# Editing a nanobody against ZapA

The target is the cell division protein ZapA: MAQPNTVNVTILDKSYQVACPPEQKADLVTSANYLDSQMRSIRDTGKVIGLERIAVMAALNISYELLRATRTDGETALASTENADSEAAFRSLNNKLEEALHKLRQIEIS

The starting nanobody, numbered sequentially rather than by an antibody scheme: QVQLQESGGGLVQPGGSLRLSCAASGFPIEFFRTSWVRQAPGEGREWVSVILPLGDYTYYVDSVKGRFTIARDNVKNTLYLLMDSLKSDDTAVYYCAKEVPYFVGGAYYYWGQGTQVTVSS

The two are predicted to dock like this:
Amino acid sequence: MAQPNTVNVTILDKSYQVACPPEQKADLVTSANYLDSQMRSIRDTGKVIGLERIAVMAALNISYELLRATRTDGETALASTENADSEAAFRSLNNKLEEALHKLRQIEIS
Amino acid sequence: QVQLQESGGGLVQPGGSLRLSCAASGFPIEFFRTSWVRQAPGEGREWVSVILPLGDYTYYVDSVKGRFTIARDNVKNTLYLLMDSLKSDDTAVYYCAKEVPYFVGGAYYYWGQGTQVTVSS
């Protein structure tokens, strides 16, 4: 093998050789499979045409999920540091936010 | 071609238990938000639970916390809702739902056909 610290990943049936230390291999493969699934989901809507546009849309979707996670974490920044009740309160707040988001999405569909 | 097929509903007495299943095809369930949503007779849809991609992060509506558990089996590509301590208020058609990718327009969810849960004494 010419490059022992590389991994091949497949995204939309194309192979990419990526430099990767052995300890990162599992996460890289998971990341590639996740990205592949996002891109296939976007392609399968039929509303985004072309590999470049599908990839950009997948990146936007992943970035939006990151932004949502950051906002949720920001809301728990005020929780007490050693309080198990704070963890329960955080999960309760997240449940209320997810419920409200689902209701808003349902109204827009209707 | 996303497809979702719910099963496991039925008639059960108050305090009883049921396990709902949702067989998913056309996408790997591990990598997408999937939810249970229910609709009681004459009512709108009520969001019940969601499980997030990749991790074990789960969220529930307050009325079912401590009684219901959402889970998934990535090998079988199947979503579950384990329902304990059922009450008459839990009577509804239960739907499995997958989010459509954001920012592509149109519908926000793919839906299954639903499975009826009836809790009566």

All structures and outcomes here are computed predictions, with no experimental check.

## L52A, L54I, Y108S and Y109H

What happens when the nanobody's CDR2 and CDR3 loops change together? L52 has no steady contact, L54 rests on target Y34, Y108 on target I109, and Y109 on target H102, R105 and Q106.

The mutant ranks better and becomes the current lead, carrying all four edits forward. In a shifted pose, I54 keeps target Y34, A52 grazes target E65, H109 brushes target S80 and T81, and S108 has no steady partner. Smaller side chains may let the nanobody settle more comfortably, though no single edit can be credited.

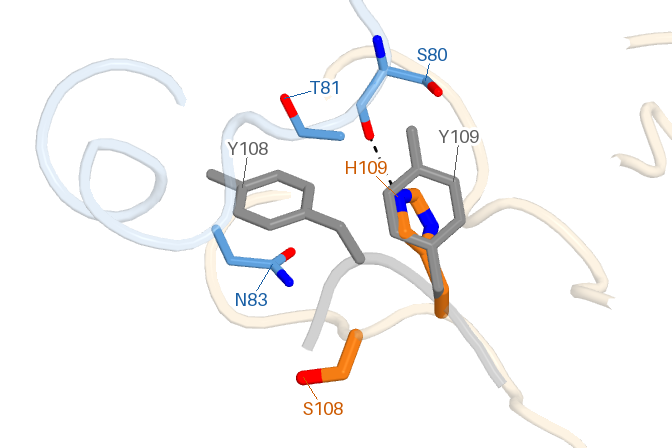
Y109H and Y108S near target S80, T81 and N83, with old side chains gray (overlaid on the new pose), new ones orange and target residues blue. Here and below, any dashes link polar atoms that lie close in one sampled model; the text counts only contacts that most of the models share.

## Y57R, Y102V and A107P

How much does CDR3's Y102 matter? It lies against target N61, Y64, E65 and R68, hydrogen bonding to the last two, while Y57 meets target A69 and A107 skims target T45.

The edits are predicted to be harmless, but the lead stays. V102 keeps a backbone hydrogen bond to target N61 and contact with Y64. R57 bonds to the backbone of target A69, and binder E99 gains a salt bridge to target R68, perhaps offsetting the lost tyrosine bonds.

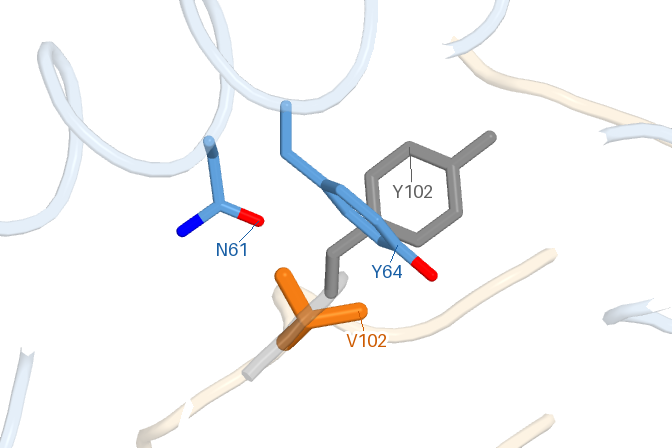
Y102V beside target N61 and Y64.

## Y57R, F103R, G105V and G106M

What if Y57R, beside target A69, comes with other CDR3 edits? F103 leans on target Y64, and both glycines lightly touch target K47.

This mutant ranks far worse. R57 stays against target A69, but R103 only grazes target M57 and N61, and V105 and M106 find no steady partners. Trading an aromatic ring for a charge, or losing glycine's flexibility, may unseat the loop.

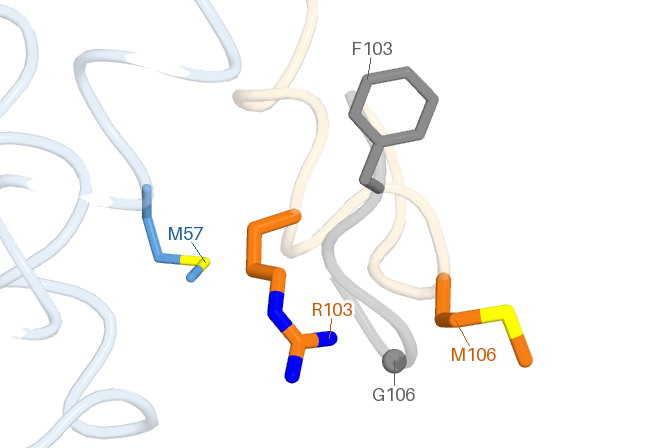
F103R and G106M with target M57.

## F32S, E99T and V104W

Can CDR1 lose a ring while CDR3 gains one? F32 covers target S37, Q38 and S41, E99 hydrogen bonds to target S80, and V104 nestles among target T45, K47 and M57.

By the model, the result is much less likely to bind, and it cannot be placed reliably. Serine probably leaves the target helix uncovered, and tryptophan may be too large for valine's niche.

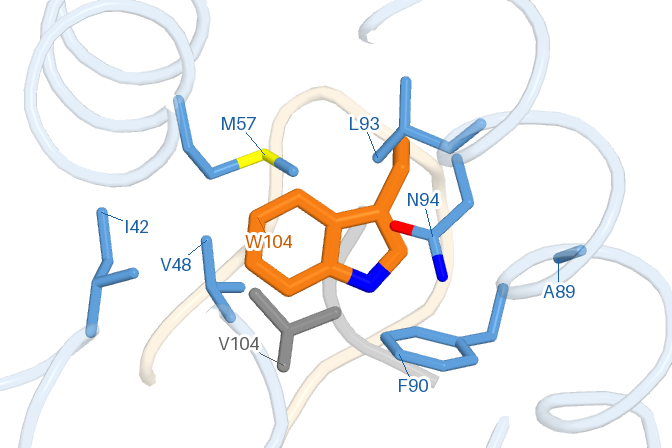
V104W laid onto the lead's pose near target I42, V48, M57 and F90.

## Y102I, G105D and A107P

Does isoleucine suit position 102, where tyrosine bonds to target E65 and R68? The other edited residues, G105 and A107, only brush target K47 and T45, respectively.

The ranking hardly moves, so the lead is kept. I102 retains the backbone bond to target N61 and contacts Y64 and F90, while D105 makes a backbone hydrogen bond to target K47. Binder E99 again pairs with target R68, which may compensate for the missing hydroxyl.

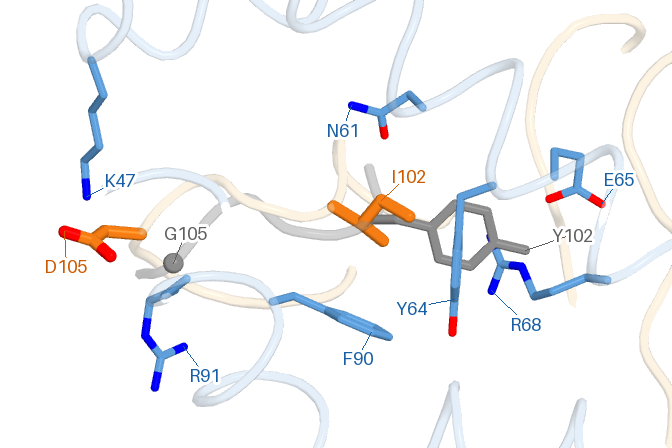
Y102I and G105D with target K47, N61, Y64 and F90.

## Y59W, F103M and G106D

What comes of enlarging Y59, making F103 a methionine and charging G106? They lie, in turn, on target A77 and L78, against target Y64, and just within reach of target K47.

The combination is predicted to be very damaging. With no dependable pose, the cause is uncertain, but flexible methionine may be a poor substitute for a flat ring against target Y64.

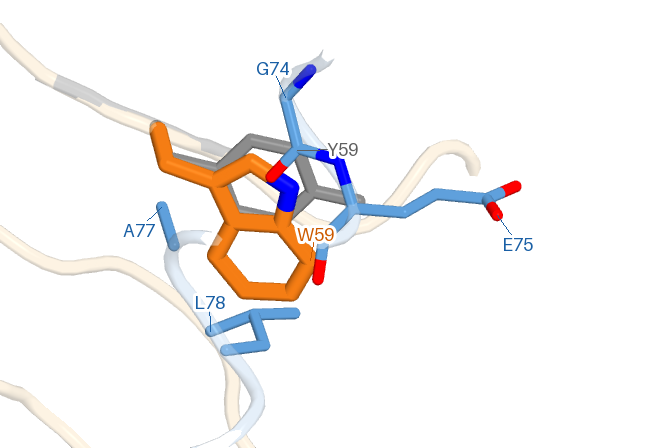
Y59W laid onto the lead's pose beside target G74, E75, A77 and L78.

## F31I, F32R, F103L and S108V

Are three phenylalanines replaceable at once? F31 spans target T30, N33, Y34 and S37, F32 continues along that helix to S41, and F103 meets target Y64. S108 has no steady contact.

A far weaker binder is expected, and the model finds no convincing placement. Broad rings can cover a helix surface in a way these replacements probably cannot.

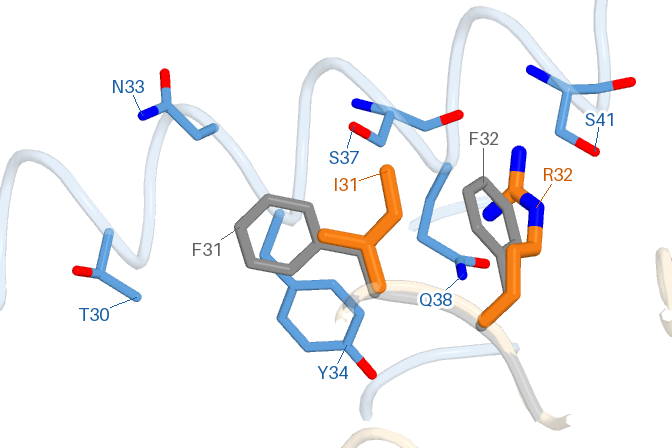
F31I and F32R laid onto the lead's pose along target Y34, S37, Q38 and S41.

## A52H, Y102K, F103A and G106H

How does CDR3 fare without Y102 and F103, which both press on target Y64? Histidines also replace A52 and G106, which skim target E65 and K47, respectively.

It fares much worse in the ranking, with no trustworthy pose. Since other mutants tolerate losing Y102, the removal of F103's ring is a likelier cause, although the lysine or either histidine could contribute.

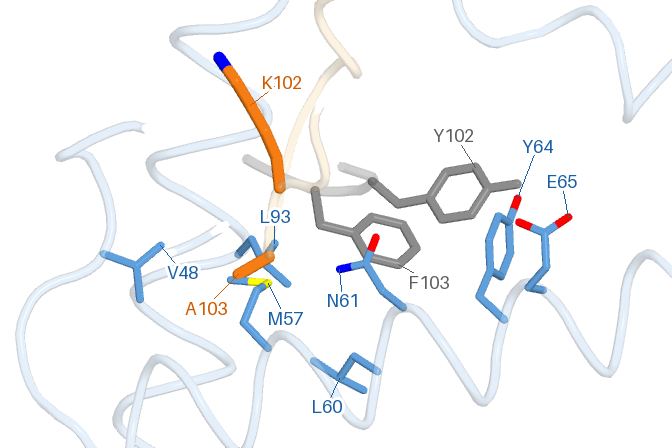
Y102K and F103A laid onto the lead's pose near target L60, N61, Y64 and E65.

## F31Y, R33N and P53K

Can a positive charge move from CDR1 to CDR2? R33 forms a salt bridge with target E65, P53 touches target Y34 and E65, and F31 lies along target T30 to S37.

The change is predicted to be harmful. In a different pose, K53 takes over the salt bridge and hydrogen bonds to target Y34, N33 has no steady contact, and Y31 loses target T30. The new bridge apparently does not make up for what is given away.

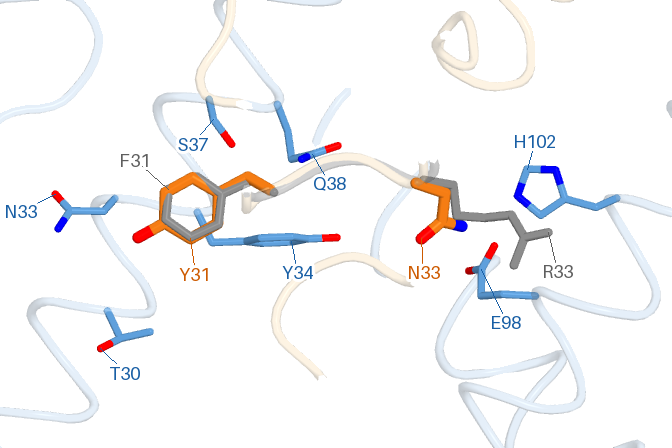
F31Y and R33N with target T30, N33, Y34, S37 and Q38.

## P28L, F31I, Y59H and E99Y

What follows from editing all three loops? P28 grazes target S37, F31 covers the helix around target Y34, Y59 rests on target A77 and L78, and E99 bonds to target S80.

Binding becomes far less likely, by the model, and no reliable contacts emerge. The loss of F31's ring is one plausible cause among the four edits.

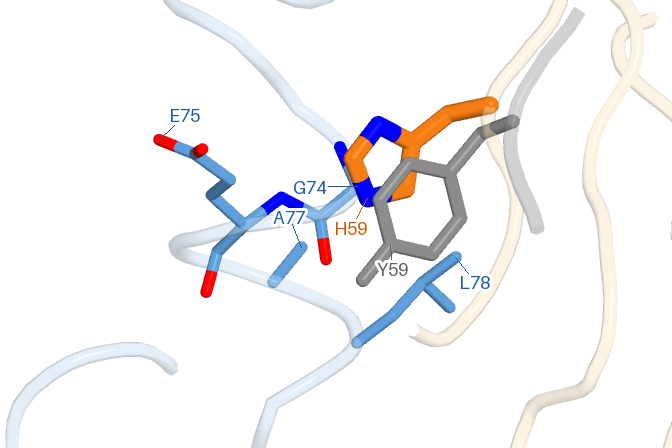
Y59H near target G74, E75, A77 and L78.

## F32L, R33G, Y102L and G106A

Will leucines serve for F32, on target S37, Q38 and S41, and Y102, on the helix around target Y64? The same mutant removes R33, which pairs with target E65, and adds a methyl to G106 near target K47.

These edits are predicted to be highly damaging, leaving the pose unresolved. Changing F32 and R33 together may loosen CDR1's hold on two stretches of target helix.

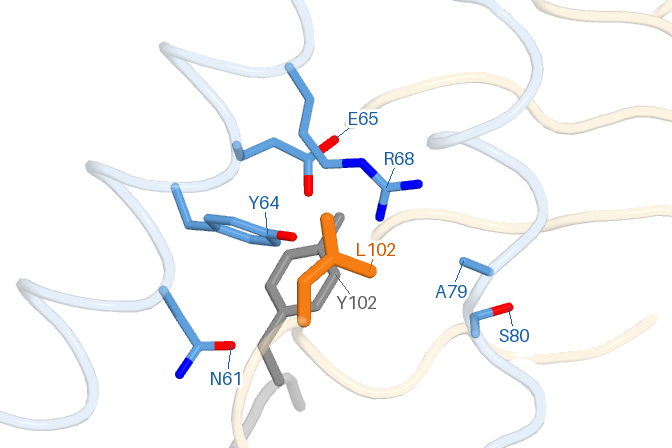
Y102L laid onto the lead's pose beside target N61, Y64, E65 and R68.

## F31I, P53T, Y59S and F103Y

What if F103, against target Y64, gains a hydroxyl while CDR1 and CDR2 change? F31 and P53 both touch target Y34, and Y59 lies on target A77 and L78.

The mutant ranks far below the current lead and has no credible pose. The hydroxyl may be unwelcome, but F31I also appears in two earlier heavy losses, so the blame cannot be assigned.

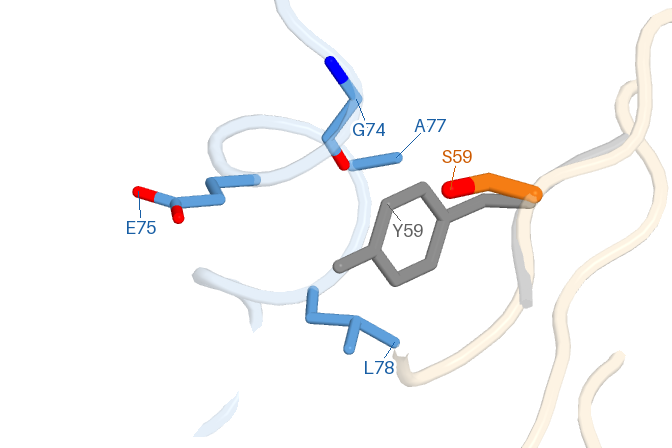
Y59S laid onto the lead's pose near target G74, E75, A77 and L78.

## Y59A, Y102L and V104E

Does a charge fit where V104 sits among target T45, K47 and M57? Alongside it, Y59 on target A77 and L78 becomes alanine, and Y102 on target N61 and Y64 becomes leucine.

The expected result is a much weaker binder. The pose shifts, E104 forms a salt bridge with target R53, L102 moves to target K47, and A59 loses steady contact. Glutamate may draw CDR3 out of its largely nonpolar seat, as binder P101 also leaves target I42.

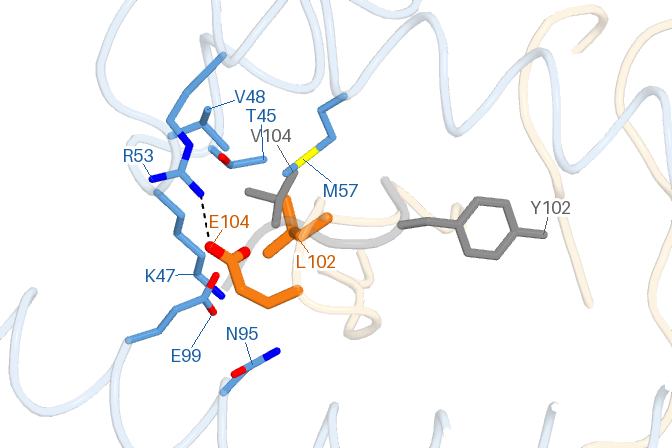
Y102L and V104E with target T45, K47, R53 and M57.

## P53I, K98S and V104F

Is there room for phenylalanine in V104's place beside target M57? Also edited are P53, on target Y34 and E65, and K98, which hydrogen bonds to target S41.

The set is predicted to be very harmful, and the model cannot settle on a pose. As with tryptophan, crowding at position 104 is plausible but not isolated from the other edits.

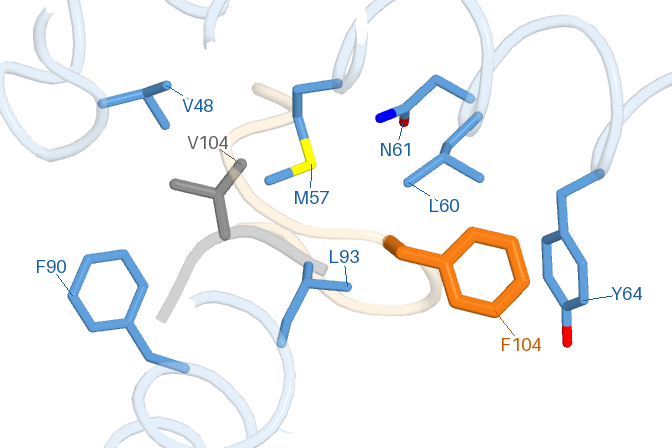
V104F laid onto the lead's pose near target V48, M57, L60 and F90.

## Y59L, Y102N, G106Y and S108N

How does asparagine do in place of Y102, which bonds to target E65 and R68? Of the others, Y59 contacts target A77 and L78, G106 skims target K47, and S108 has no steady partner.

The ranking is far worse. The pose differs, with L59 and N108 making no steady contact and Y106 only brushing target K47. N102 keeps the same target N61 and Y64 contacts as the tolerated valine, so those do not explain the drop.

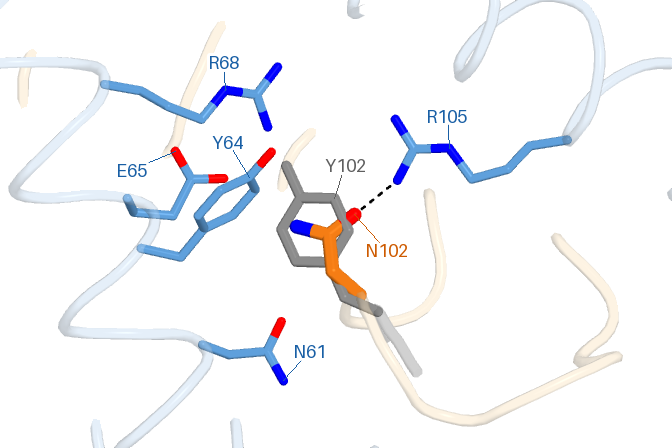
Y102N with target N61, Y64, E65 and R68.

## F31W, Y102D, F103L and H109L

What happens when aspartate and leucine replace Y102 and F103 against target Y64? F31, on target Y34, also grows, and H109, lightly touching target S80 and T81, turns nonpolar.

By the model, this mutant is much less likely to bind, and its placement is uncertain. Aspartate could be repelled by target E65, compounding the changes to two phenylalanines.

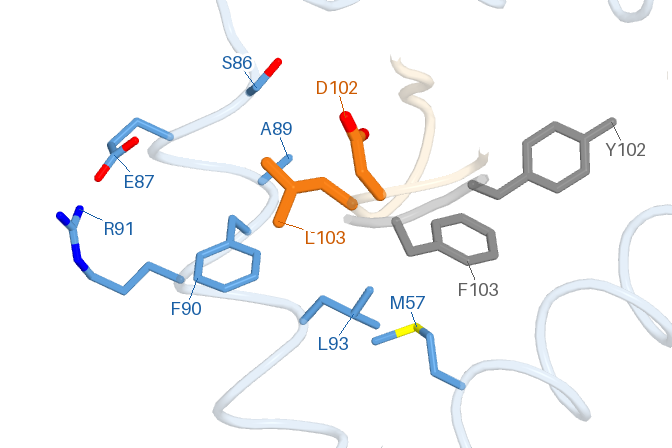
Y102D and F103L laid onto the lead's pose near target M57, F90 and L93.

## P28H, A52H, Y57L and Y59D

Can CDR2 be resurfaced? A52 grazes target E65, Y57 meets target A69, and Y59 covers target A77 and L78, while CDR1's P28 just reaches target S37.

The edits are predicted to be tolerated, without displacing the lead. In a different pose, H52 hydrogen bonds to target E65 and L57 lies on target R68, A69 and T72, while H28 and D59 lack steady contacts. The gains may balance the loss of Y59, which appears dispensable in this setting.

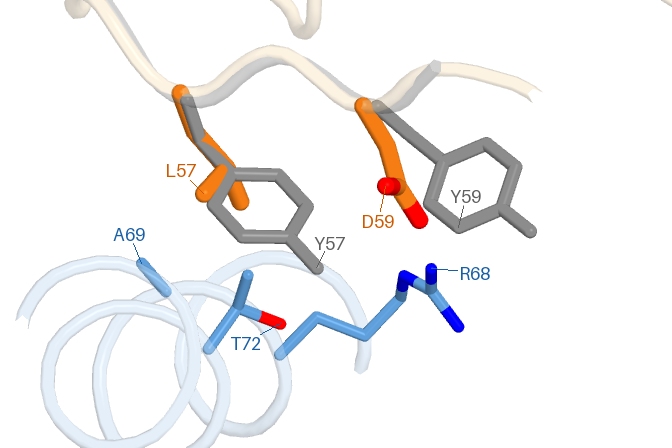
Y59D and Y57L with target R68, A69 and T72.

## Y57R, V100A and A107P

What do Y57R and A107P do in the company of V100A? Y57 rests on target A69, A107 skims target T45, and V100 has no steady contact.

The trio is predicted to be advantageous and is carried forward as the current lead. With a shift in pose, R57 hydrogen bonds to the backbone of target A69 and R71, P107 brushes target N83, and A100 has no steady partner. Arginine plausibly suits the carbonyls exposed where a helix ends. Y57R and A107P give no gain alongside Y102V, so keeping Y102 or trimming V100 may also matter.

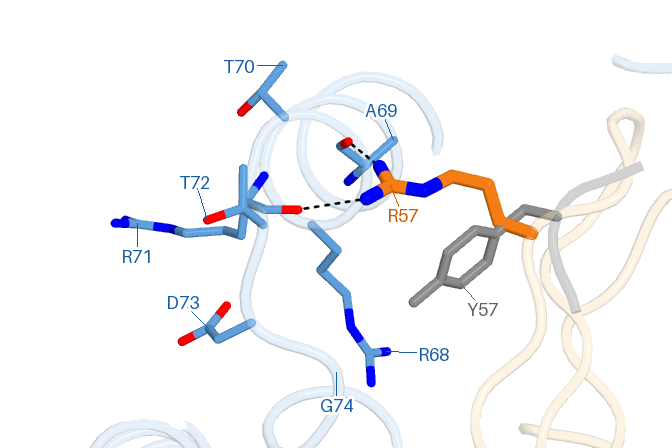
Y57R beside target R68 through G74, including A69 and R71.

## R33Y, F103I and S108Y

Can this lead take two new tyrosines and an isoleucine? R33 pairs with target E65, F103 sits against target Y64 and F90, and S108 now bonds to target T81's backbone and touches E82.

A far weaker binder is expected, with no reliable pose, so the edits are dropped. Tyrosine cannot form R33's salt bridge, and isoleucine may fit poorly against the two target rings.

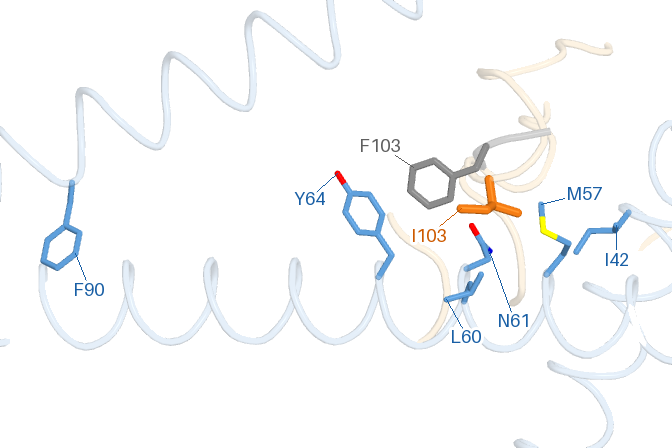
F103I among target M57, L60, Y64 and F90.

## The resulting design

The best design overall carries L52A, L54I, Y57R, V100A, A107P, Y108S and Y109H. It ranks far better than the start, and its interface is predicted with confidence.

Its sequence: QVQLQESGGGLVQPGGSLRLSCAASGFPIEFFRTSWVRQAPGEGREWVSVIAPIGDRTYYVDSVKGRFTIARDNVKNTLYLLMDSLKSDDTAVYYCAKEAPYFVGGPSHYWGQGTQVTVSS

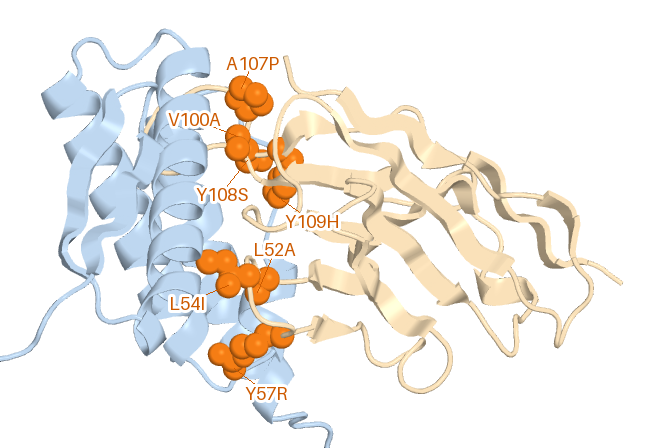
The final complex, with ZapA pale blue, the nanobody pale orange and the side chains that differ from the start as orange spheres.

## What does ZapA want from a binder?

The predictions favor two nonpolar patches on the nanobody. In CDR1, the rings of F31 and F32 cover the target helix from T30 to S41. In CDR3, P101 meets target I42, F103 sits against target Y64 and F90, and compact V104 fits beside target V48 and M57. Every mutant that changes F31, F32, F103 or V104 ranks lower, though always with other edits present.

Around these patches, the favored polar contacts are binder R33 with target E65, binder E99 with target R68, and binder R57 with the backbone of target A69 and R71. Binder S108 and H109 both bond to the backbone of target T81. Position 102 is tyrosine in the best design, but valine and isoleucine are tolerated in mutants that also carry A107P.

The predictions argue against replacing the three phenylalanines, putting bulk or charge at binder position 104, or removing R33. Mutants that alter binder P53 or G106 also consistently lose ground, possibly because those residues shape their loops. A new salt bridge is no assurance of progress, and both predicted gains come from editing the edges of the interface while leaving its core residues intact.